Scientist: The target is a DUF2218 domain-containing protein from Myxococcota, possibly a single domain of it: MQQAIIRYAGSYRYDHRAALDRALAVAREQIDLEDDLATLGGGWMRCFVMRGTTVTIELAIPAVAELRFAAAEVFETLSRTAIDGLVEGKIGEQYVDYYPAGADD

The starting antibody Fv, with each chain numbered sequentially, is: VH: QVQLQQSGPELVKPGASVKMSCKASGYTFTDYDIGWVKQRTGQGLEWIGEINPFLGMAYYNEKFKDKATLTADKSSNTAYMQLSSLTSEDSAVYFCARIDVDNGDAFDYWGQGTTVTVSS VL: DIELTQSPASLSASVGETVTITCRASGNIKGDLAWYQQKQGKSPQLLVYKASTLADGVPSRFSGSGSGTQYSLKINSLQPEDFGSYYCQHTHTILIVTFGGGTKLEIK

In silico complex, binder last:
Amino acid sequence: MQQAIIRYAGSYRYDHRAALDRALAVAREQIDLEDDLATLGGGWMRCFVMRGTTVTIELAIPAVAELRFAAAEVFETLSRTAIDGLVEGKIGEQYVDYYPAGADD
Amino acid sequence: QVQLQQSGPELVKPGASVKMSCKASGYTFTDYDIGWVKQRTGQGLEWIGEINPFLGMAYYNEKFKDKATLTADKSSNTAYMQLSSLTSEDSAVYFCARIDVDNGDAFDYWGQGTTVTVSS
Amino acid sequence: DIELTQSPASLSASVGETVTITCRASGNIKGDLAWYQQKQGKSPQLLVYKASTLADGVPSRFSGSGSGTQYSLKINSLQPEDFGSYYCQHTHTILIVTFGGGTKLEIK
């Protein structure tokens, strides 16, 4: 049986350019430290697309603990300073992860 | 005195690649995106893509994703565009422009253009 | 994808006249529209952004207006330096920047 895939999709909007830049710079550091995540789906720029002060996410990873933990750290970092938005994780049609803007742990 | 100074004209053969530059001055380079626009003789403006020089991240019009590569060098305040596998369809003037992402995404300052001529 | 349709495609006018150029969007762009002037052989220059805000240094004889899908650039009392091409641009849609086809303004 092949490993289940968790698919993250959504977006975050930031108050201004510097806030988006700072959030993504920190998140990229975390992705680089979790090498397996950085190589999936053709890398960072394919999965995280920015325009204006919004970043849009489409990321698919194997649903394994190490990769889900890395994704959680990325989305918690991005969501913390976002003023609007949400990223959700799904396995099939079942929602399993939820990262709304402004969420604190 | 925001300025974007582009590299000079290029005469190139089909199948070759060309890399042009856009040197920024008069502002903090990493605070604004640099956009790239194509204009063929007698035609309108086409958006190619843009780059965030702080993050080094670029994104492209789907039409140009296999044609153009955008990069930026923070140490020299210079953005670059490389065009690959040139054909006569790529003969055009190419502009860079500064994008104020905090103020309506306007292209508020433009370079003078780089003319690329692809001839057999 | 949002398409922008400019009209007219070309326009002849005399110095001192008032002209209006229109830009129609295929969907609501919520005022995220800019206007550019391009003189023959030169790069474009920003005139108006966010539909109606005049860029720094642009003469007050230029004005932008509109909302939803309909936008206009008005040039009062044309001057010799106003002849050239005009482009609208929308910036609202993530990942897509679209220019209108242009309006060529010629001296009569």

Colleague: All structures here are computer models, and the effects on binding are predicted from them rather than measured.

Scientist: The first design is heavy Asp102Phe, in CDR-H3. The aspartate rests against the target's His16 and Arg17 and hydrogen bonds to the Arg17 backbone. What happens?

Colleague: It scores far below the starting antibody, and no reliable binding pose emerges. Phenylalanine cannot make that side-chain hydrogen bond, and its bulky ring probably suits this polar spot poorly.

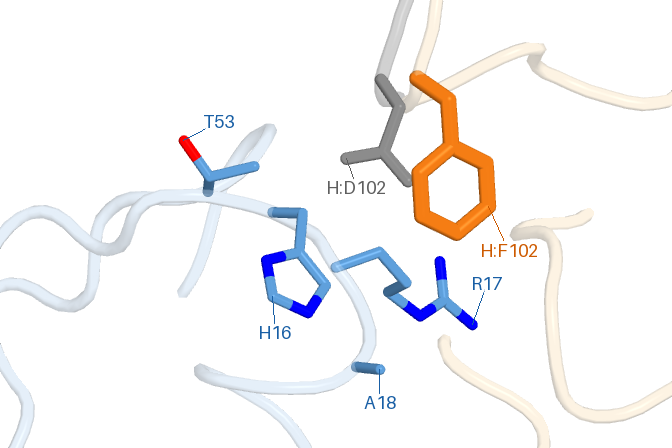
Heavy Asp102Phe is overlaid on the earlier pose near target His16, Arg17, Ala18 and Thr53, with the old side chain gray, the new one orange and target residues blue. Throughout, dashed lines are the polar contacts of just the one model drawn; the text follows the consensus of the predictions, so the two can differ.

Scientist: Heavy Glu50, in CDR-H2, forms a salt bridge with the target's Arg51. How does Glu50Trp fare?

Colleague: That design is expected to be a much weaker binder than the start, and its placement is uncertain. Tryptophan can stack against arginine, but here that apparently cannot make up for losing the opposite charge.

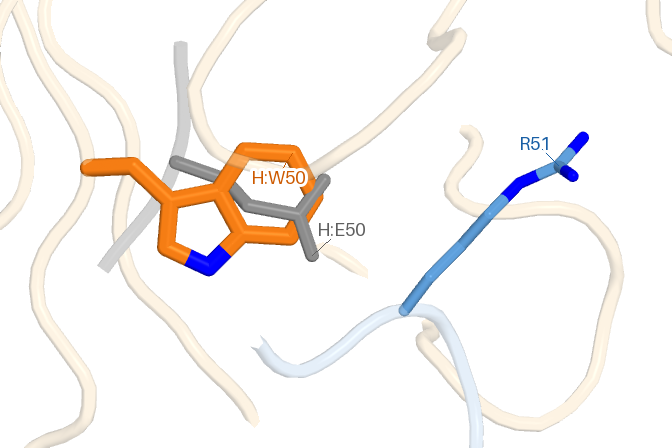
Heavy Glu50Trp is shown with target Arg51.

Scientist: What about heavy Asp33Ile, in CDR-H1? The aspartate pairs with the target's Arg17.

Colleague: It also scores far below the start, without a dependable pose. Isoleucine offers neither charge nor hydrogen bonding, so the arginine presumably loses an important partner.

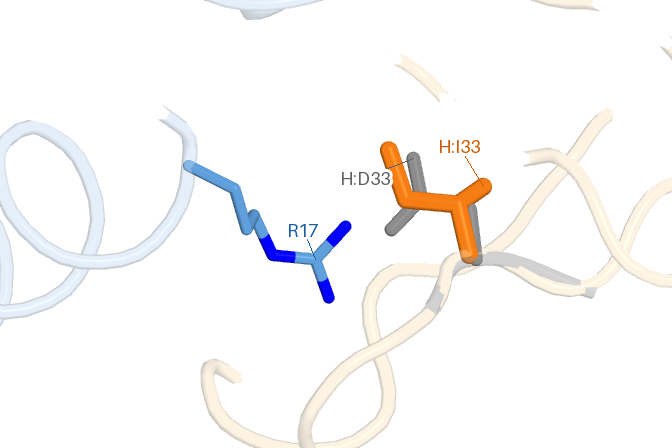
Heavy Asp33Ile is overlaid on the earlier pose beside target Arg17.

Scientist: Heavy Asn52, in CDR-H2, hydrogen bonds to the target's Arg17 and Asp21 and lies against Met50. What does Asn52Phe do?

Colleague: We expect a far weaker binder, and the modelling settles on no convincing complex. A ring might suit the methionine, but it gives up the hydrogen bonds and may crowd the charged residues.

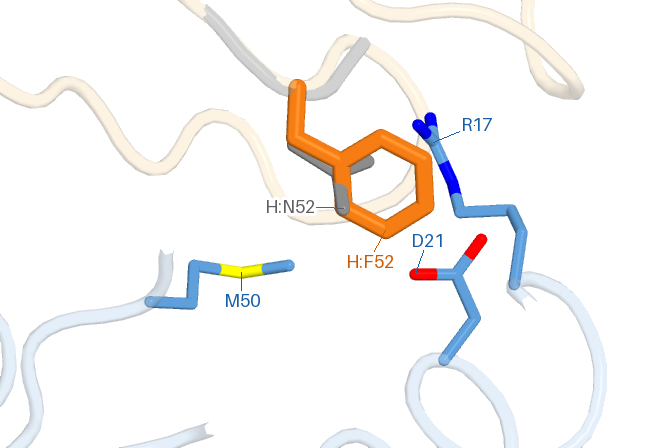
Heavy Asn52Phe is overlaid on the earlier pose among target Arg17, Asp21 and Met50.

Scientist: Next is heavy Asp31Thr/Pro53Lys, spanning CDR-H1 and CDR-H2. Both original residues only graze the target's Arg17.

Colleague: The pair scores far below the start and yields no trustworthy pose. Removing an acid and adding a base near an arginine could be unfavorable, and losing proline could loosen the loop. Neither replacement can be singled out.

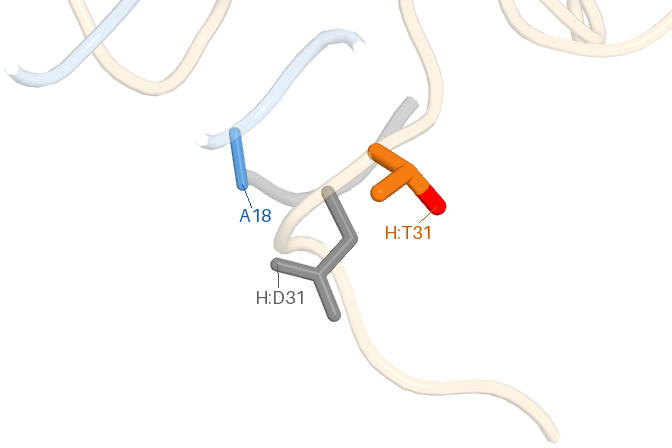
Heavy Asp31Thr is shown near target Ala18.

Scientist: And heavy Asn52Asp, replacing that same asparagine beside the target's Arg17, Asp21 and Met50?

Colleague: This design is expected to be a stronger binder than the start, and it becomes the current lead. Aspartate keeps the Met50 contact and forms a salt bridge with Arg17. It also sits near the like charge of Asp21, but the attraction seems to outweigh the repulsion. Unlike phenylalanine, it changes the chemistry while preserving the size.

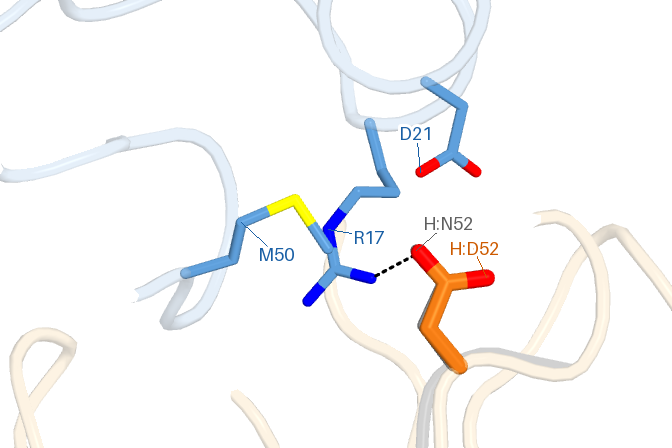
Heavy Asn52Asp is shown with target Arg17, Asp21 and Met50.

Scientist: Now heavy Asp102Glu comes with light Thr93Leu, in CDR-L3. The aspartate contacts the target's His16 and Arg17, while the threonine just brushes Arg51 and Gly52. What is the result?

Colleague: It scores far below the current lead, with no credible placement on the target. Glutamate keeps the charge but may be too long for the backbone hydrogen bond. The larger, nonpolar leucine could equally be responsible.

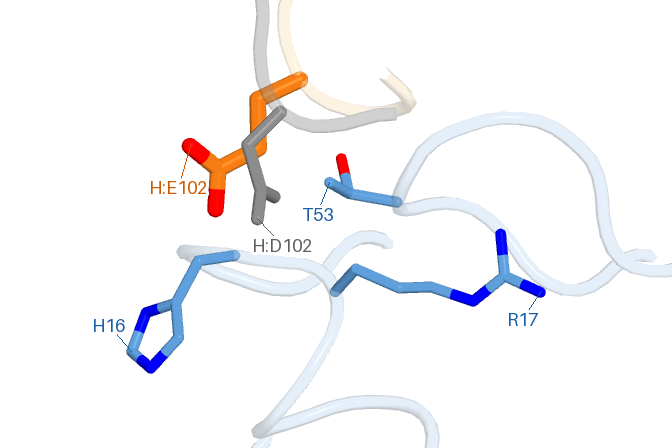
Heavy Asp102Glu is shown near target His16, Arg17 and Thr53.

Scientist: How about heavy Tyr59Leu with light Leu95Lys? In the current lead, this CDR-H2 tyrosine touches the target's Met45, Val49 and Met50 and hydrogen bonds to the Phe48 backbone. The CDR-L3 leucine leans on Val49.

Colleague: Together they score above the current lead, so both carry forward. Heavy Leu59 keeps only the Val49 contact. Light Lys95 also lies against Val49 and adds a salt bridge to the target's Glu58. Nearby, light Ile94 gains the target's Thr56, heavy Met57 trades Arg28 and Trp44 for Met50, and heavy Asp52 loses Met50. Lysine may suit the site by combining a greasy stem with a charged tip, but the credit belongs to the pair.

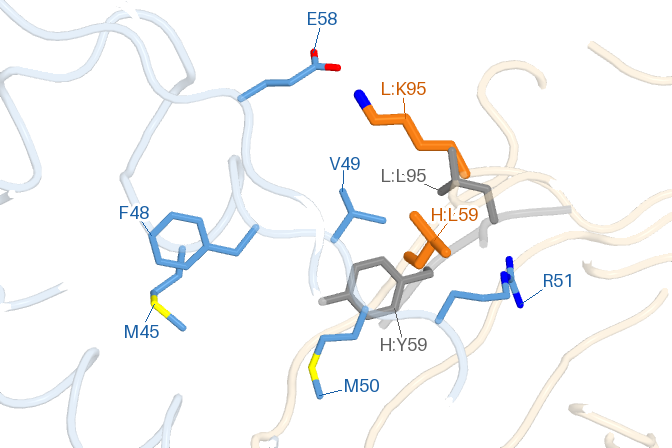
Heavy Tyr59Leu and light Leu95Lys are shown with target Met45, Phe48, Val49, Met50, Arg51 and Glu58.

Scientist: Light His92, in CDR-L3, has no consistent contact with the target. What comes of His92Thr?

Colleague: A weaker binder than the current lead is expected. The backbone of the threonine hydrogen bonds to the target's Arg51, which now pairs with light Asp32 instead of heavy Glu50. Heavy Asp52 gains the target's Met50 and heavy Phe54 gains Arg22, but heavy Met57 loses Met50 and heavy Leu59 loses Val49. The new contacts seem to be worth less than those they displace.

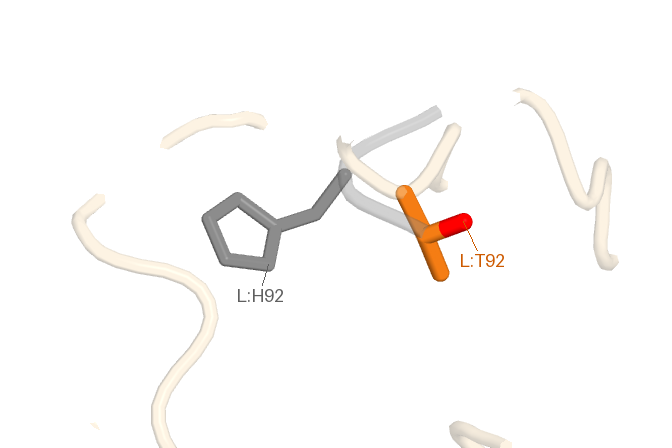
Light His92Thr is shown with the earlier binder overlaid on the new pose, and no target residue is near enough to draw.

Scientist: Heavy Met57, in CDR-H2, nestles against the target's Met45 and Met50. What about Met57Gly?

Colleague: That scores far below the current lead, and no pose is well supported. Glycine removes the side chain covering this hydrophobic patch and probably makes the loop floppier too.

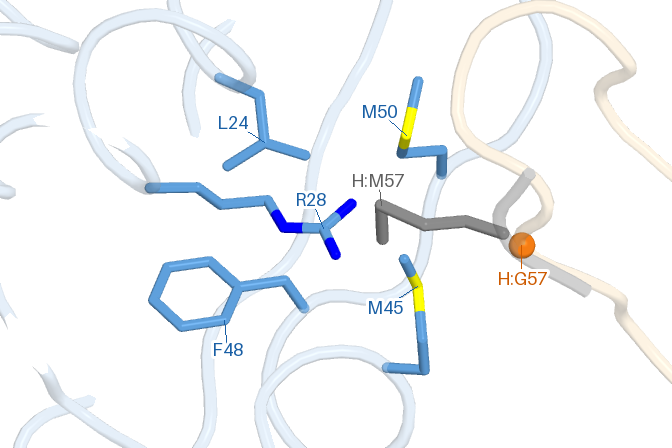
Heavy Met57Gly is shown with target Leu24, Arg28, Met45, Phe48 and Met50.

Scientist: Then there is light Lys30Asn, in CDR-L1, where the lysine makes no lasting target contact.

Colleague: It is expected to be a stronger binder and takes over as the current lead. The asparagine has no lasting contact either, although heavy Asp52 regains the target's Met50. The contacts do not really explain the gain. Shedding a positive charge might help in facing an arginine-rich site.

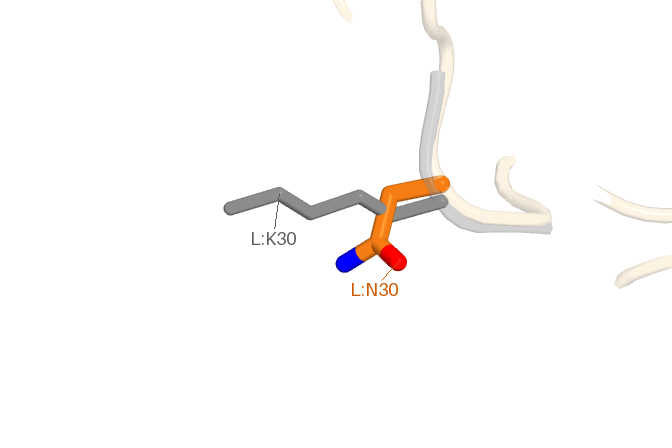
Light Lys30Asn is shown, with no target residue near enough to draw.

Scientist: Heavy Leu59 sits against the target's Val49. How does Leu59Lys compare?

Colleague: It scores below the current lead. Lysine hydrogen bonds to the backbone of the target's Met50 but leaves Val49. Light Lys95 loses Val49 as well, and heavy Met57 loses Met50. The polar bond probably fails to repay the lost hydrophobic packing.

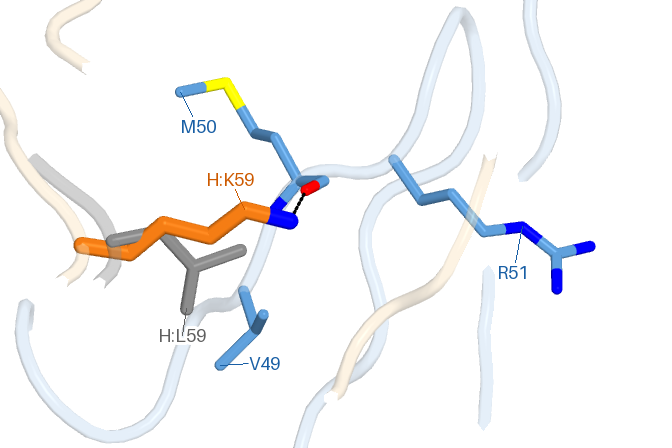
Heavy Leu59Lys is shown with target Val49, Met50 and Arg51.

Scientist: Light Ile94, in CDR-L3, touches the target's Val49 and Thr56, and its backbone hydrogen bonds to Arg51. What happens with Ile94Ser?

Colleague: The design is expected to be a weaker binder than the current lead. Serine only skims Arg51, and the backbone of light Lys95 takes up the hydrogen bond. Heavy Asp105 also loses its bond to the target's Gly52 backbone. Serine is likely too small and polar to cover Val49 and Thr56.

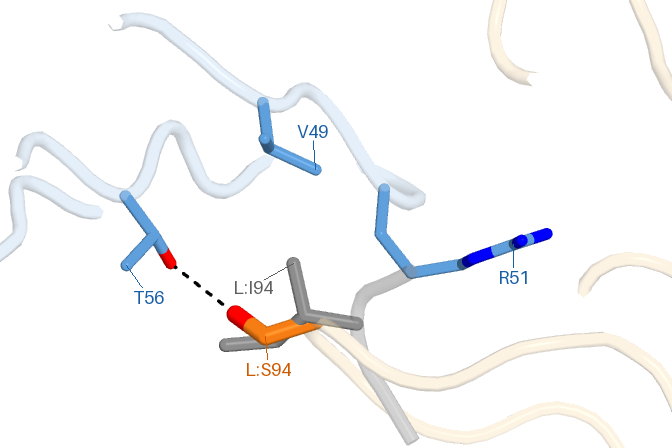
Light Ile94Ser is shown with target Val49, Arg51 and Thr56.

Scientist: What if the leucine against the target's Val49 becomes its isomer, in heavy Leu59Ile?

Colleague: That scores below the current lead. Isoleucine contacts Arg51 instead of Val49, while heavy Asp52 loses Met50 and heavy Asp105 loses its Gly52 bond. Shape seems to matter here, since isoleucine is similarly hydrophobic but branches closer to the backbone.

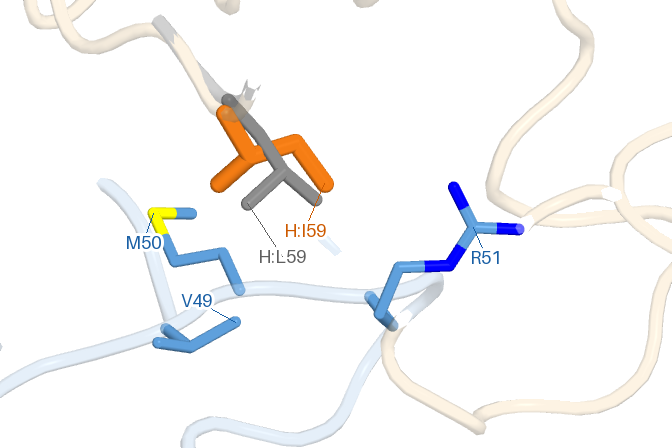
Heavy Leu59Ile is shown with target Val49, Met50 and Arg51.

Scientist: And heavy Leu59Phe, putting a ring where leucine meets the target's Val49?

Colleague: We expect a much weaker binder than the current lead. Phenylalanine touches both Val49 and Met50, but heavy Met57 shifts from Met50 to the target's Arg28 and Trp44, and light Lys95 loses Val49. Heavy Met57 touched those same residues when tyrosine was here, which suggests that a ring displaces its neighbors.

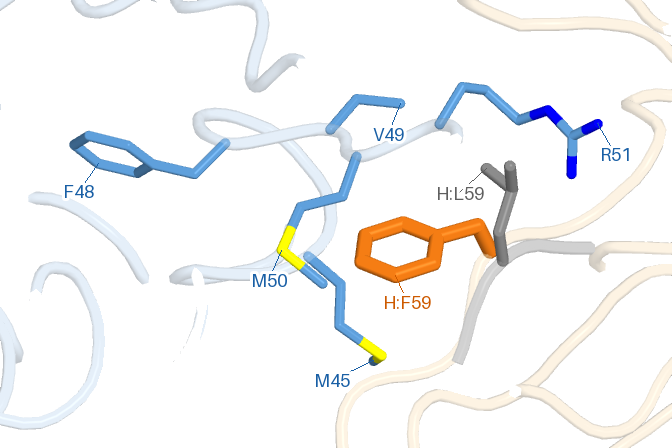
Heavy Leu59Phe is shown with target Met45, Phe48, Val49, Met50 and Arg51.

Scientist: Heavy Asp52 pairs with the target's Arg17, near Asp21 and against Met50. What does reverting it with Asp52Asn do?

Colleague: It scores far below the current lead. Asparagine again hydrogen bonds to Arg17 and Asp21 and keeps Met50, but the salt bridge is gone. Heavy Leu55 also loses Asp21, heavy Leu59 loses Val49, and heavy Asp105 loses its Gly52 bond. This supports the inference that the negative charge matters.

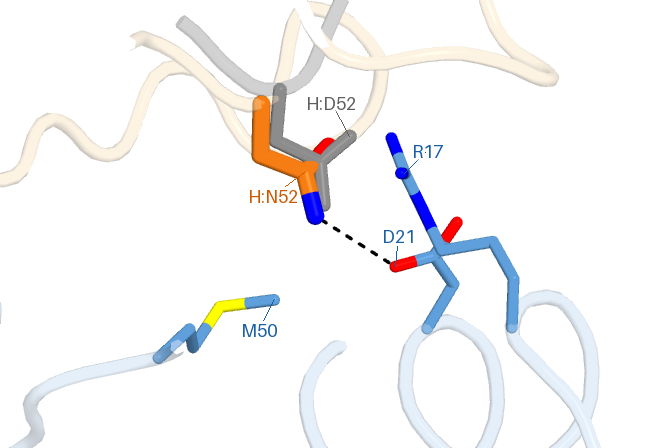
Heavy Asp52Asn is shown with target Arg17, Asp21 and Met50.

Scientist: Which design is best overall?

Colleague: The one with heavy Asn52Asp/Tyr59Leu and light Lys30Asn/Leu95Lys. It has a confidently modelled interface and is expected to be a far stronger binder than the start. Its sequence is: VH: QVQLQQSGPELVKPGASVKMSCKASGYTFTDYDIGWVKQRTGQGLEWIGEIDPFLGMALYNEKFKDKATLTADKSSNTAYMQLSSLTSEDSAVYFCARIDVDNGDAFDYWGQGTTVTVSS VL: DIELTQSPASLSASVGETVTITCRASGNINGDLAWYQQKQGKSPQLLVYKASTLADGVPSRFSGSGSGTQYSLKINSLQPEDFGSYYCQHTHTIKIVTFGGGTKLEIK

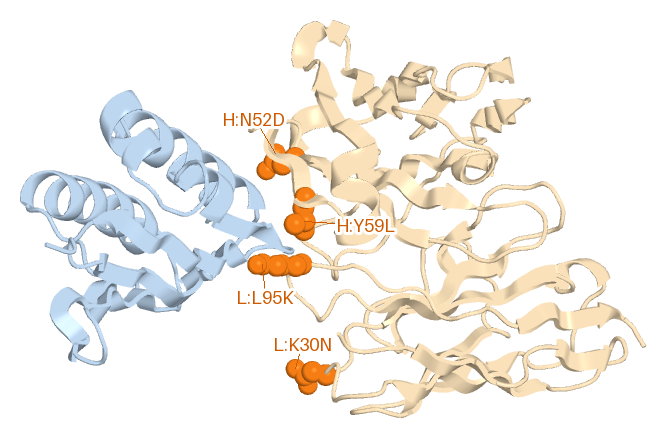
The final complex is shown with the target pale blue, the binder pale orange and side chains that differ from the start as orange spheres.

Scientist: So what does this target want from a binder?

Colleague: The predictions favor acids facing its arginines: heavy Asp33 and Asp52 at Arg17, and heavy Glu50 at Arg51. Heavy Asp102 and Asp105 add hydrogen bonds to the target's backbone at Arg17 and Gly52.

They also favor well-fitted nonpolar side chains, with heavy Met57 on the target's Met45 and Met50, and heavy Leu59 and light Ile94 on Val49. Light Lys95 joins that packing, though its salt bridge to Glu58 is absent from the final model. Heavy Phe54, Leu55 and Val101 make contacts too, but their preferences are untested. Away from direct contact, asparagine is preferred to lysine at light 30, and histidine to threonine at light 92.

They argue against replacing heavy Asp33, Glu50, Asp52 or Asp102 with hydrophobic residues, shrinking heavy Met57 or light Ile94, and putting lysine, isoleucine or especially phenylalanine at heavy 59. In these models, a new contact is seldom worth disturbing the packing around it.